A protein surface that mixes nonpolar side chains with charges of both signs poses a double problem: a binder must cover the former without burying the latter unpaired. Such was the site on this target, a bacterial Ig domain-containing protein from Enterococcus, where strands and loops set aromatic and aliphatic groups among acids and bases. The binder was an antibody Fv, with residues numbered sequentially along each chain. Nothing was measured in a laboratory; structures and outcomes alike were computed.

Target sequence: MKYKRNIKMKEYTLGKDTHVSGELLGDIKTIRLEVDGELKRGSTLEFTDKTAFNYYAIDKIKNKHSKVYMVAFDDNDQYVLKRRVKIK

Starting binder: VH: EVKLVESGGGLVQPGGSLTLSCATSGFDFDERSMYWVRQTPEKRLEWVAYITSDGDLKYYSDAVKGRFTISRDNAKNTLFLQMSRLKSEDTAVYYCARKEGTPLEYWGQGTSVTVSS VL: DVVMTQTPLSLPVSLGDQASISCRSSQSRDDDDEPSEVHWYLQKPGQSPKLLIYKTHNRASGVPDRFSGSGSGTDFTLKISRVEAEDLGVYFCSQESKFPRITFGGGTKLEIK

Predicted complex (target, then binder):
Amino acid sequence: MKYKRNIKMKEYTLGKDTHVSGELLGDIKTIRLEVDGELKRGSTLEFTDKTAFNYYAIDKIKNKHSKVYMVAFDDNDQYVLKRRVKIK
Amino acid sequence: EVKLVESGGGLVQPGGSLTLSCATSGFDFDERSMYWVRQTPEKRLEWVAYITSDGDLKYYSDAVKGRFTISRDNAKNTLFLQMSRLKSEDTAVYYCARKEGTPLEYWGQGTSVTVSS
Amino acid sequence: DVVMTQTPLSLPVSLGDQASISCRSSQSRDDDDEPSEVHWYLQKPGQSPKLLIYKTHNRASGVPDRFSGSGSGTDFTLKISRVEAEDLGVYFCSQESKFPRITFGGGTKLEIK
Repeated sequence: MKYKRNIKMKEYTLGKDTHVSGELLGDIKTIRLEVDGELKRGSTLEFTDKTAFNYYAIDKIKNKHSKVYMVAFDDNDQYVLKRRVKIK
Repeated sequence: EVKLVESGGGLVQPGGSLTLSCATSGFDFDERSMYWVRQTPEKRLEWVAYITSDGDLKYYSDAVKGRFTISRDNAKNTLFLQMSRLKSEDTAVYYCARKEGTPLEYWGQGTSVTVSS
Repeated sequence: DVVMTQTPLSLPVSLGDQASISCRSSQSRDDDDEPSEVHWYLQKPGQSPKLLIYKTHNRASGVPDRFSGSGSGTDFTLKISRVEAEDLGVYFCSQESKFPRITFGGGTKLEIK
């Protein structure tokens, strides 16, 4: 594994963006958005050491005051980490 | 008004089985993840199990993994905990609970499980 | 696993006293964006736990302002400025130690001398 597992994301602009976009580092199989403590549907990605992602989020991020995280899981469905989605 | 009502507790012998139910109302159950938490006779609180709103992910504490199964019926707004190969250390009051944001804000009144010969 | 150590186990007080309860977690969450936050619950005799303080500082609805929470990192404190009879019971702290695991402190019984 060349990369320590991580998530890097662009800011999400409410009212303009439809997707949260960024890169996954390391072996991450699935990402899920967490909105105000509630985990949403997952998106399964093909494994590489560095993977671009584009997660459809417009139906899940509805106001700028929500606490939103992108949550990563490994190929055994085990939690890896989460990162705050910056909303403007 | 959010309501969580557990049922199905009782006295059972070691090695036995029991299924707990949690009837829910007052919120969109199919949009919410759910928890089972138990309180031992020593009054310690222990997380038992978790299930996502769609039922796709299920997680268990190490103490119950392989013996307990969490499930849900979203059409009936009901959460379940199927317990098998019960041990004396499973004796507890079992609560279903739901987060609001990050804390467990909603708790049922609990159902008592006693594992004794 | 994360251990939540709660002190004291028993806290006898007189009505009107200040009370202070400590909660320590065995680990920090440095590699996550999730803040190091705890929640506090009060369980009165014969009742299920009820949320008292969430996200370290915030009072739940209906909780009087004599209750306050503080802390960061691994050390967290609940204070009651003037204990009233309705405050008696067992207090628990909690933290989501590793998704979806919730770890509770061992409890602190607040009781009258």

In the starting model, heavy S33 hydrogen-bonded to target E38, heavy L57 lay against target R32, F73 and D77, and heavy Y59 bonded to the backbone of target D77. Light F99 covered target L39, F73 and Y79, while light E34 formed a salt bridge with target K82. Each step was compared with the parent sequence, meaning the best design up to that point.

The first step, heavy R32L, replaced a CDR-H1 arginine that grazed target E38. On evaluation, the variant was predicted to bind far more weakly than the parent sequence and was dropped. No reliable arrangement of the complex emerged. The positive charge may have helped near the target glutamate, or the arginine may have supported its own loop.

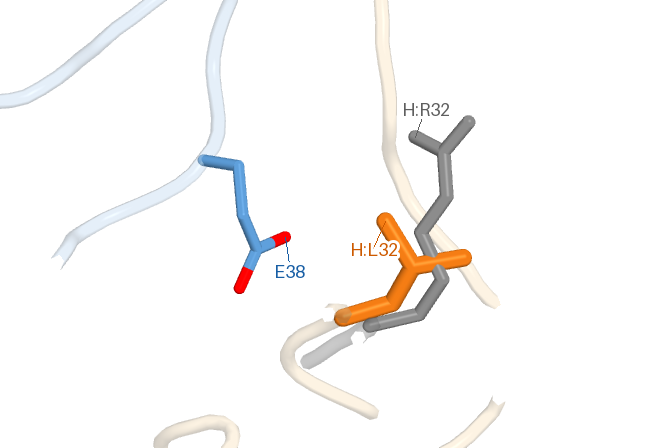
Heavy R32L near target E38, with the old side chain gray, the new one orange and target residues blue. Throughout, dashed lines are the polar contacts of just the one model drawn; the discussion ignores those that don't recur across predictions.

Heavy E31Y altered the neighboring glutamate, also in marginal contact with target E38. The computed binding outlook was strongly negative, and the replacement was discarded. Again the binder could not be placed with confidence, and so slender an original contact did not explain the loss.

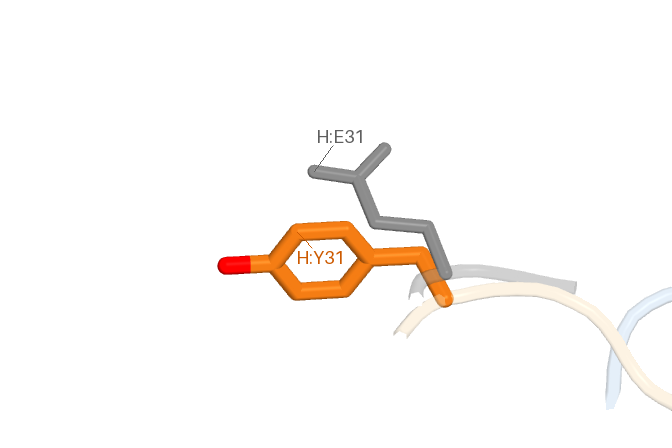
Heavy E31Y, with no target residue close enough to be drawn.

Heavy K99Y exchanged a CDR-H3 lysine that just reached target G37. With tyrosine in place, the binder was expected to hold the target much more loosely, so lysine stayed. The model settled on no dependable pose. A rigid ring may have been a poor substitute for a flexible cation beside this acidic target loop.

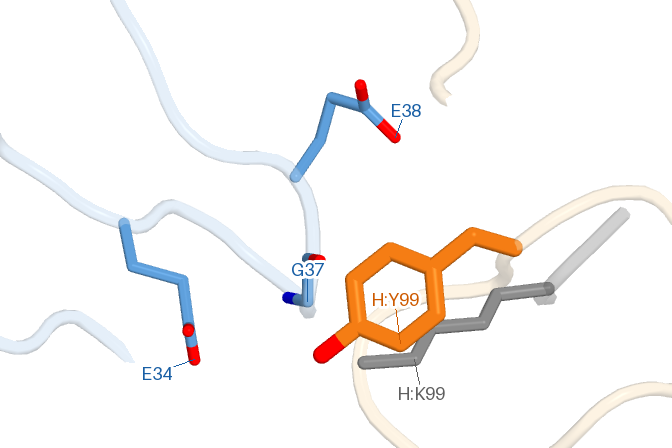
Heavy K99Y laid onto the earlier design's pose, with target E34, G37 and E38.

Light F99T removed the CDR-L3 ring that rested on target L39, F73 and Y79. It appeared to improve predicted binding greatly, and the variant became the parent sequence. Threonine kept the contacts with target L39 and Y79 and added a hydrogen bond to target K82. Elsewhere, heavy Y50 met target L39, heavy Y59 met target F73, and light D32 met target K82. The smaller side chain probably let the surrounding loops settle closer.

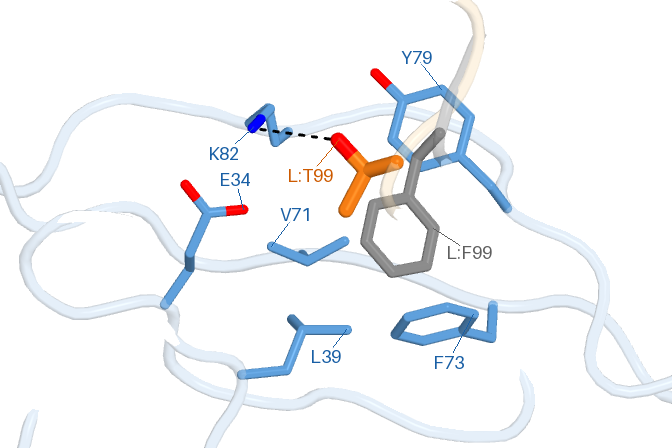
Light F99T with target E34, L39, V71, F73, Y79 and K82.

Next door, light K98R replaced a lysine lying against target Y79. This binder was predicted to bind far more weakly than the parent sequence and was set aside. Arginine still reached the tyrosine, but light E34 lost its packing against target K82, and light R101 lost a hydrogen bond to target Q78. The cost seemed to lie in disturbed neighbors, since the charge was unchanged.

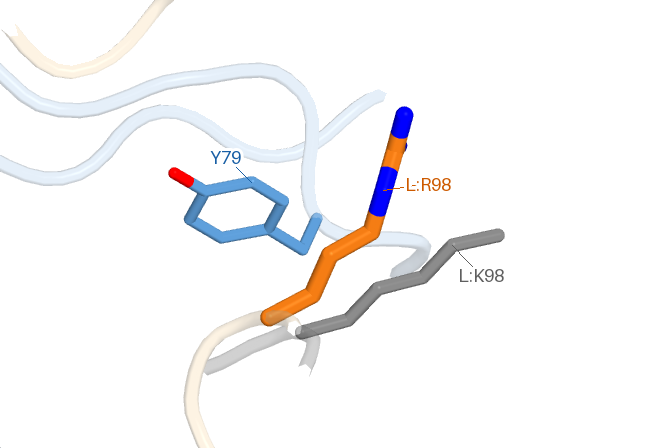
Light K98R beside target Y79.

Heavy T52S took a methyl group from a CDR-H2 threonine that leaned on target L39. The modelled outlook for binding was negative, and threonine was retained. Serine only brushed target R32, and heavy Y50 also came away from target L39. The methyl had probably supplied a small, well-fitted nonpolar contact.

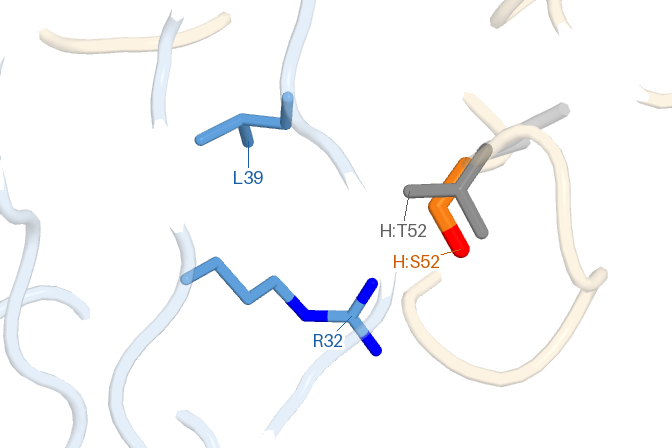
Heavy T52S with target R32 and L39.

Light P100W replaced a CDR-L3 proline that had no lasting contact with the target. Once tryptophan was introduced, the binder was predicted to bind more tightly, and this became the parent sequence. The indole spread over target L39, V71 and F73 and hydrogen-bonded to target E34. Heavy D54 gained a bond to the backbone of target G42, although heavy Y50 and Y59 gave up their packing against target L39 and F73. Tryptophan plausibly suited the spot because it offered both a broad nonpolar face and an NH for the adjacent carboxylate.

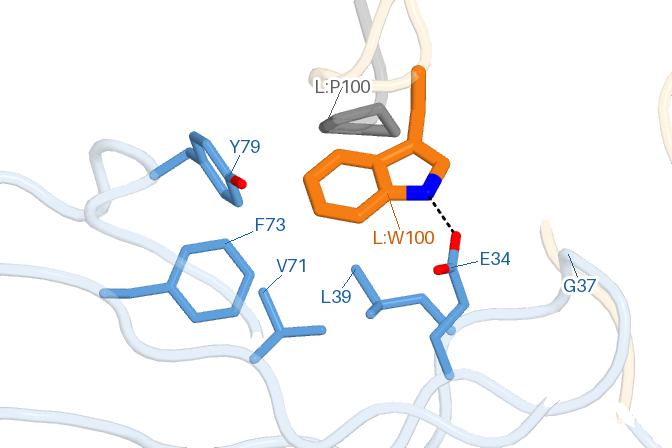
Light P100W with target E34, G37, L39, V71, F73 and Y79.

Light K98R was then tried in this new setting, where the lysine only skimmed target Y79. It appeared to have essentially no effect on predicted binding and was not kept. Arginine rested more fully on the tyrosine, to no evident benefit. Its earlier penalty had apparently depended on the surrounding loop.

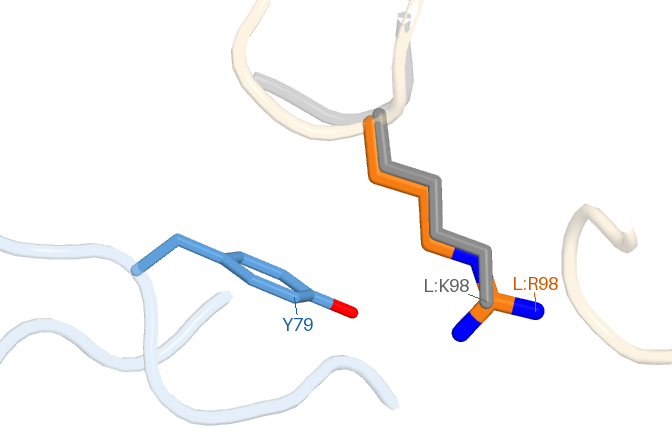
Light K98R and target Y79 in the binder carrying light W100.

Heavy D30E + E31D swapped two CDR-H1 acids, the first without steady target contact and the second glancing off target E38 and K40. The pair was computed to bind more weakly than the parent sequence and was rejected. Heavy E30 remained out of contact, heavy D31 grazed only target E38, and light K98 settled against target Y79. With net charge conserved, side-chain reach or loop shape may have mattered, but neither replacement could be blamed alone.

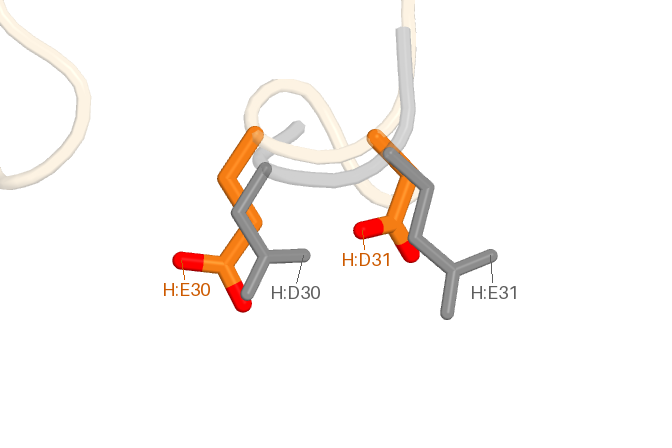
Heavy D30E + E31D, with no target residue near enough to be drawn.

Heavy Y50I + D56L changed two CDR-H2 residues in faint contact with target L39 and R32, respectively. The predicted binding outlook was neutral, so the parent sequence stood. Isoleucine made no steady contact, leucine merely brushed target R32 and D77, and the bond from heavy D54 to target G42 disappeared. Aliphatic groups here seemed to find little surface to bury.

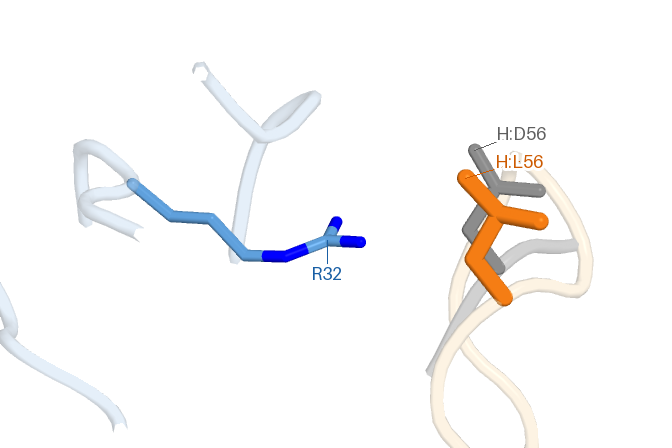
Heavy D56L, one of the paired replacements, near target R32.

Light D32E lengthened a CDR-L1 acid that by then had no stable contact with the target. With glutamate installed, the binder was expected to bind about as before, and the replacement was not carried forward. The extra methylene found no partner either.

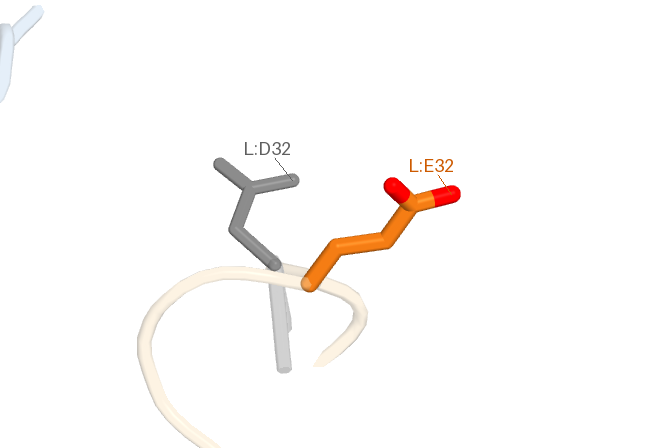
Light D32E, with no target residue within drawing range.

Light T99F restored the original phenylalanine in place of a threonine that now lay against target Y79 alone. It appeared to impair predicted binding, and threonine remained. The ring contacted target L39, V71, F73 and Y79, but light W100 lost its hydrogen bond to target E34 and its hold on target L39, while heavy D54 lost its bond to target G42. The adjacent aromatics probably competed for one patch. Phenylalanine had now fared worse than threonine in both settings, despite touching more of the nonpolar surface.

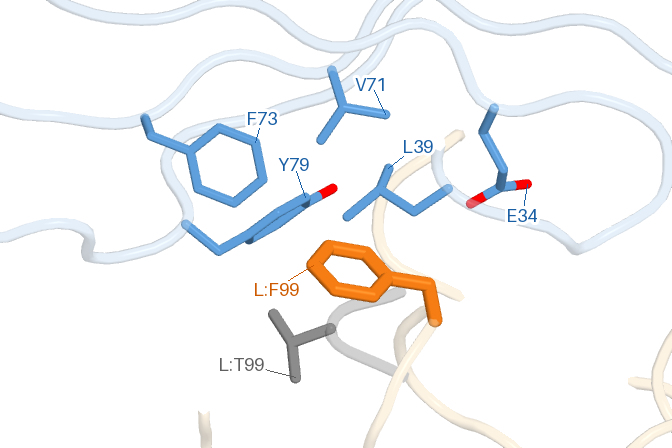
Light T99F, the old binder laid onto the new pose, with target E34, L39, V71, F73 and Y79.

Light K98Y + I102Y replaced two CDR-L3 residues: the lysine at the edge of target Y79 and an isoleucine with no steady target contact. This binder was predicted to bind more strongly than the parent sequence and took its place. Light Y98 lay against target Y79, whereas light Y102 stayed out of contact. Ring-to-ring packing was a plausible source of the gain, but an indirect effect of light Y102 could not be separated from it.

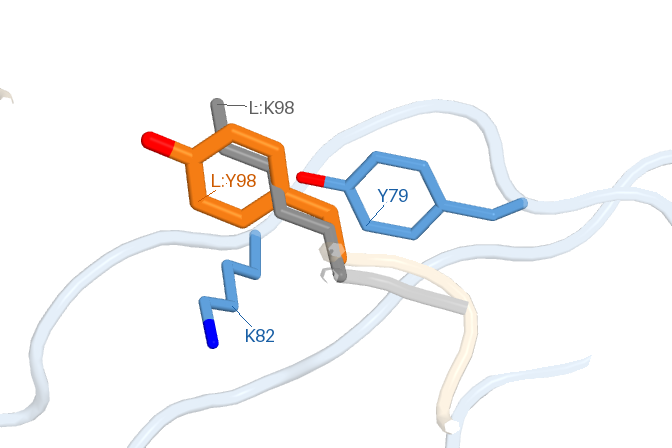
Light K98Y, one of the paired replacements, with target Y79 and K82.

Light R29Y + W100P removed a CDR-L1 arginine close to the like charge of target K82, together with the tryptophan that bonded to target E34 and covered target L39, V71, F73 and Y79. The computed outlook for binding was sharply negative, and the pair was discarded. Neither new residue held a target contact, though light T99 picked up a hydrogen bond to target E34. Given the earlier gain from tryptophan, its removal was the likelier cause, but the two effects were not isolated.

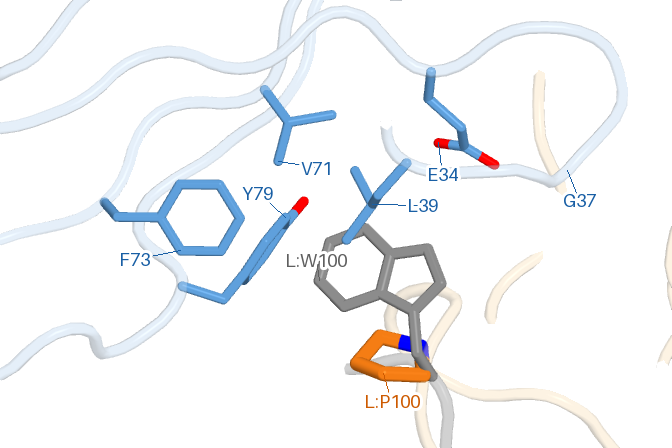
Light W100P, one of the paired replacements, with target E34, G37, L39, V71, F73 and Y79.

Heavy T52W returned to the threonine resting on target L39. With tryptophan there, the binder was predicted to bind much more loosely, and the parent sequence was unchanged. No trustworthy pose was obtained. Since serine had also been unfavorable, the position seemed to call for a close fit, with serine too small and tryptophan too large.

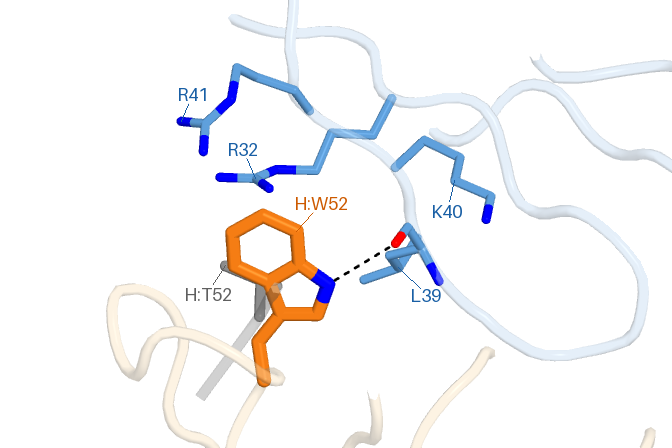
Heavy T52W with target R32, L39, K40 and R41.

Light W100L put an aliphatic group in place of the indole that spanned target E34, L39, V71, F73 and Y79. It appeared to impair predicted binding severely and was not adopted. Leucine reached only target L39 and F73 and could not hydrogen-bond to target E34. Heavy L57 also left target R32, and light K55 approached the like charge of target K67, although heavy Y59 gained a bond to the backbone of target Y79. Nonpolar character alone was apparently insufficient without the indole's breadth and donor group.

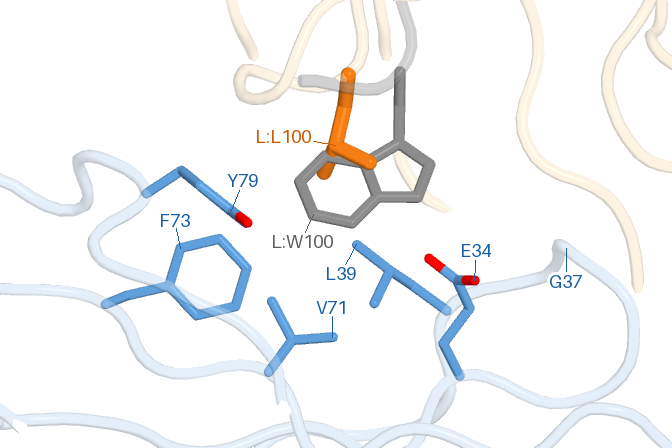
Light W100L with target E34, G37, L39, V71, F73 and Y79.

Heavy Y50R + D54L replaced a tyrosine grazing target L39 and an aspartate that now formed a salt bridge with target R32. The variant was computed to bind far more weakly than the parent sequence and was dropped. Its placement on the target was uncertain. Loss of the ion pair, a new charge near the target leucine, or both could have been responsible.

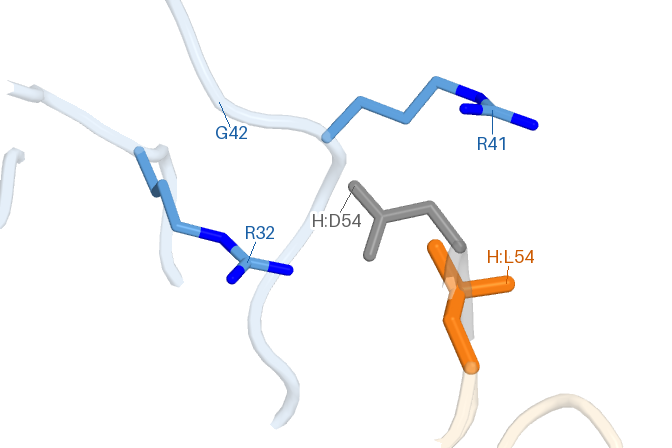
Heavy D54L, one of the paired replacements, with target R32, R41 and G42.

Heavy S33K + L57S altered the serine that hydrogen-bonded to target E38 and the leucine lying across target R32, F73 and D77. The predicted binding outlook was strongly negative, and the parent sequence was kept. The model offered no credible complex. Lysine may have been too long for the serine's place, and serine too small for the leucine's, but their shares of the loss were unknown.

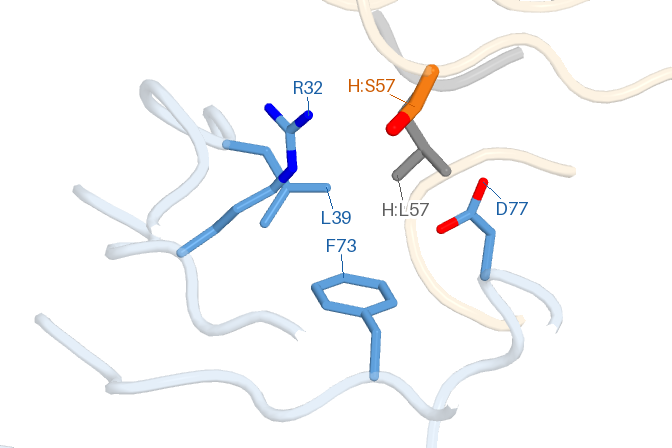
Heavy L57S, one of the paired replacements, laid onto the earlier design's pose with target R32, L39, F73 and D77.

The best design overall carried light K98Y + F99T + P100W + I102Y, all in CDR-L3, with the heavy chain unchanged. It was predicted to bind far more strongly than the starting binder, and its interface was modelled with confidence.

Final binder: VH: EVKLVESGGGLVQPGGSLTLSCATSGFDFDERSMYWVRQTPEKRLEWVAYITSDGDLKYYSDAVKGRFTISRDNAKNTLFLQMSRLKSEDTAVYYCARKEGTPLEYWGQGTSVTVSS VL: DVVMTQTPLSLPVSLGDQASISCRSSQSRDDDDEPSEVHWYLQKPGQSPKLLIYKTHNRASGVPDRFSGSGSGTDFTLKISRVEAEDLGVYFCSQESYTWRYTFGGGTKLEIK

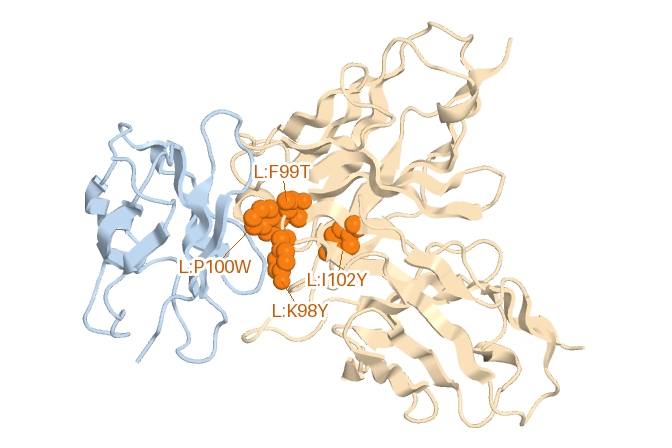
The final complex, with the target pale blue, the binder pale orange and the side chains that differ from the start as orange spheres.

For this target, the predictions favored a single broad aromatic group, light W100, covering target L39, V71, F73 and Y79 while donating a hydrogen bond to target E34. Beside it they favored a small threonine at light 99 and, as a pair, tyrosines at light 98 and 102, of which only the first touched target Y79. Light E34 contributed a hydrogen bond to target Y69.

On the heavy chain, the favored model used compact T52 against target L39 and nonpolar L57 against target R32, F73 and D77. Polar partners surrounded them: heavy S33 for target E38, the acid heavy D54 for target R32, and heavy K99 and Y59 for the backbone of target G37 and D77, respectively. The evidence for heavy S33, D54 and L57 came from contacts and paired replacements, and heavy Y59 was never varied.

The predictions argued against phenylalanine at light 99, proline or leucine at light 100, and shrinking or greatly enlarging heavy T52. They also discouraged treating heavy E31, R32 and K99 as free positions, however light their starting contacts looked. Nonpolar bulk was favored where it fitted the target's patch and left the neighboring polar groups with partners.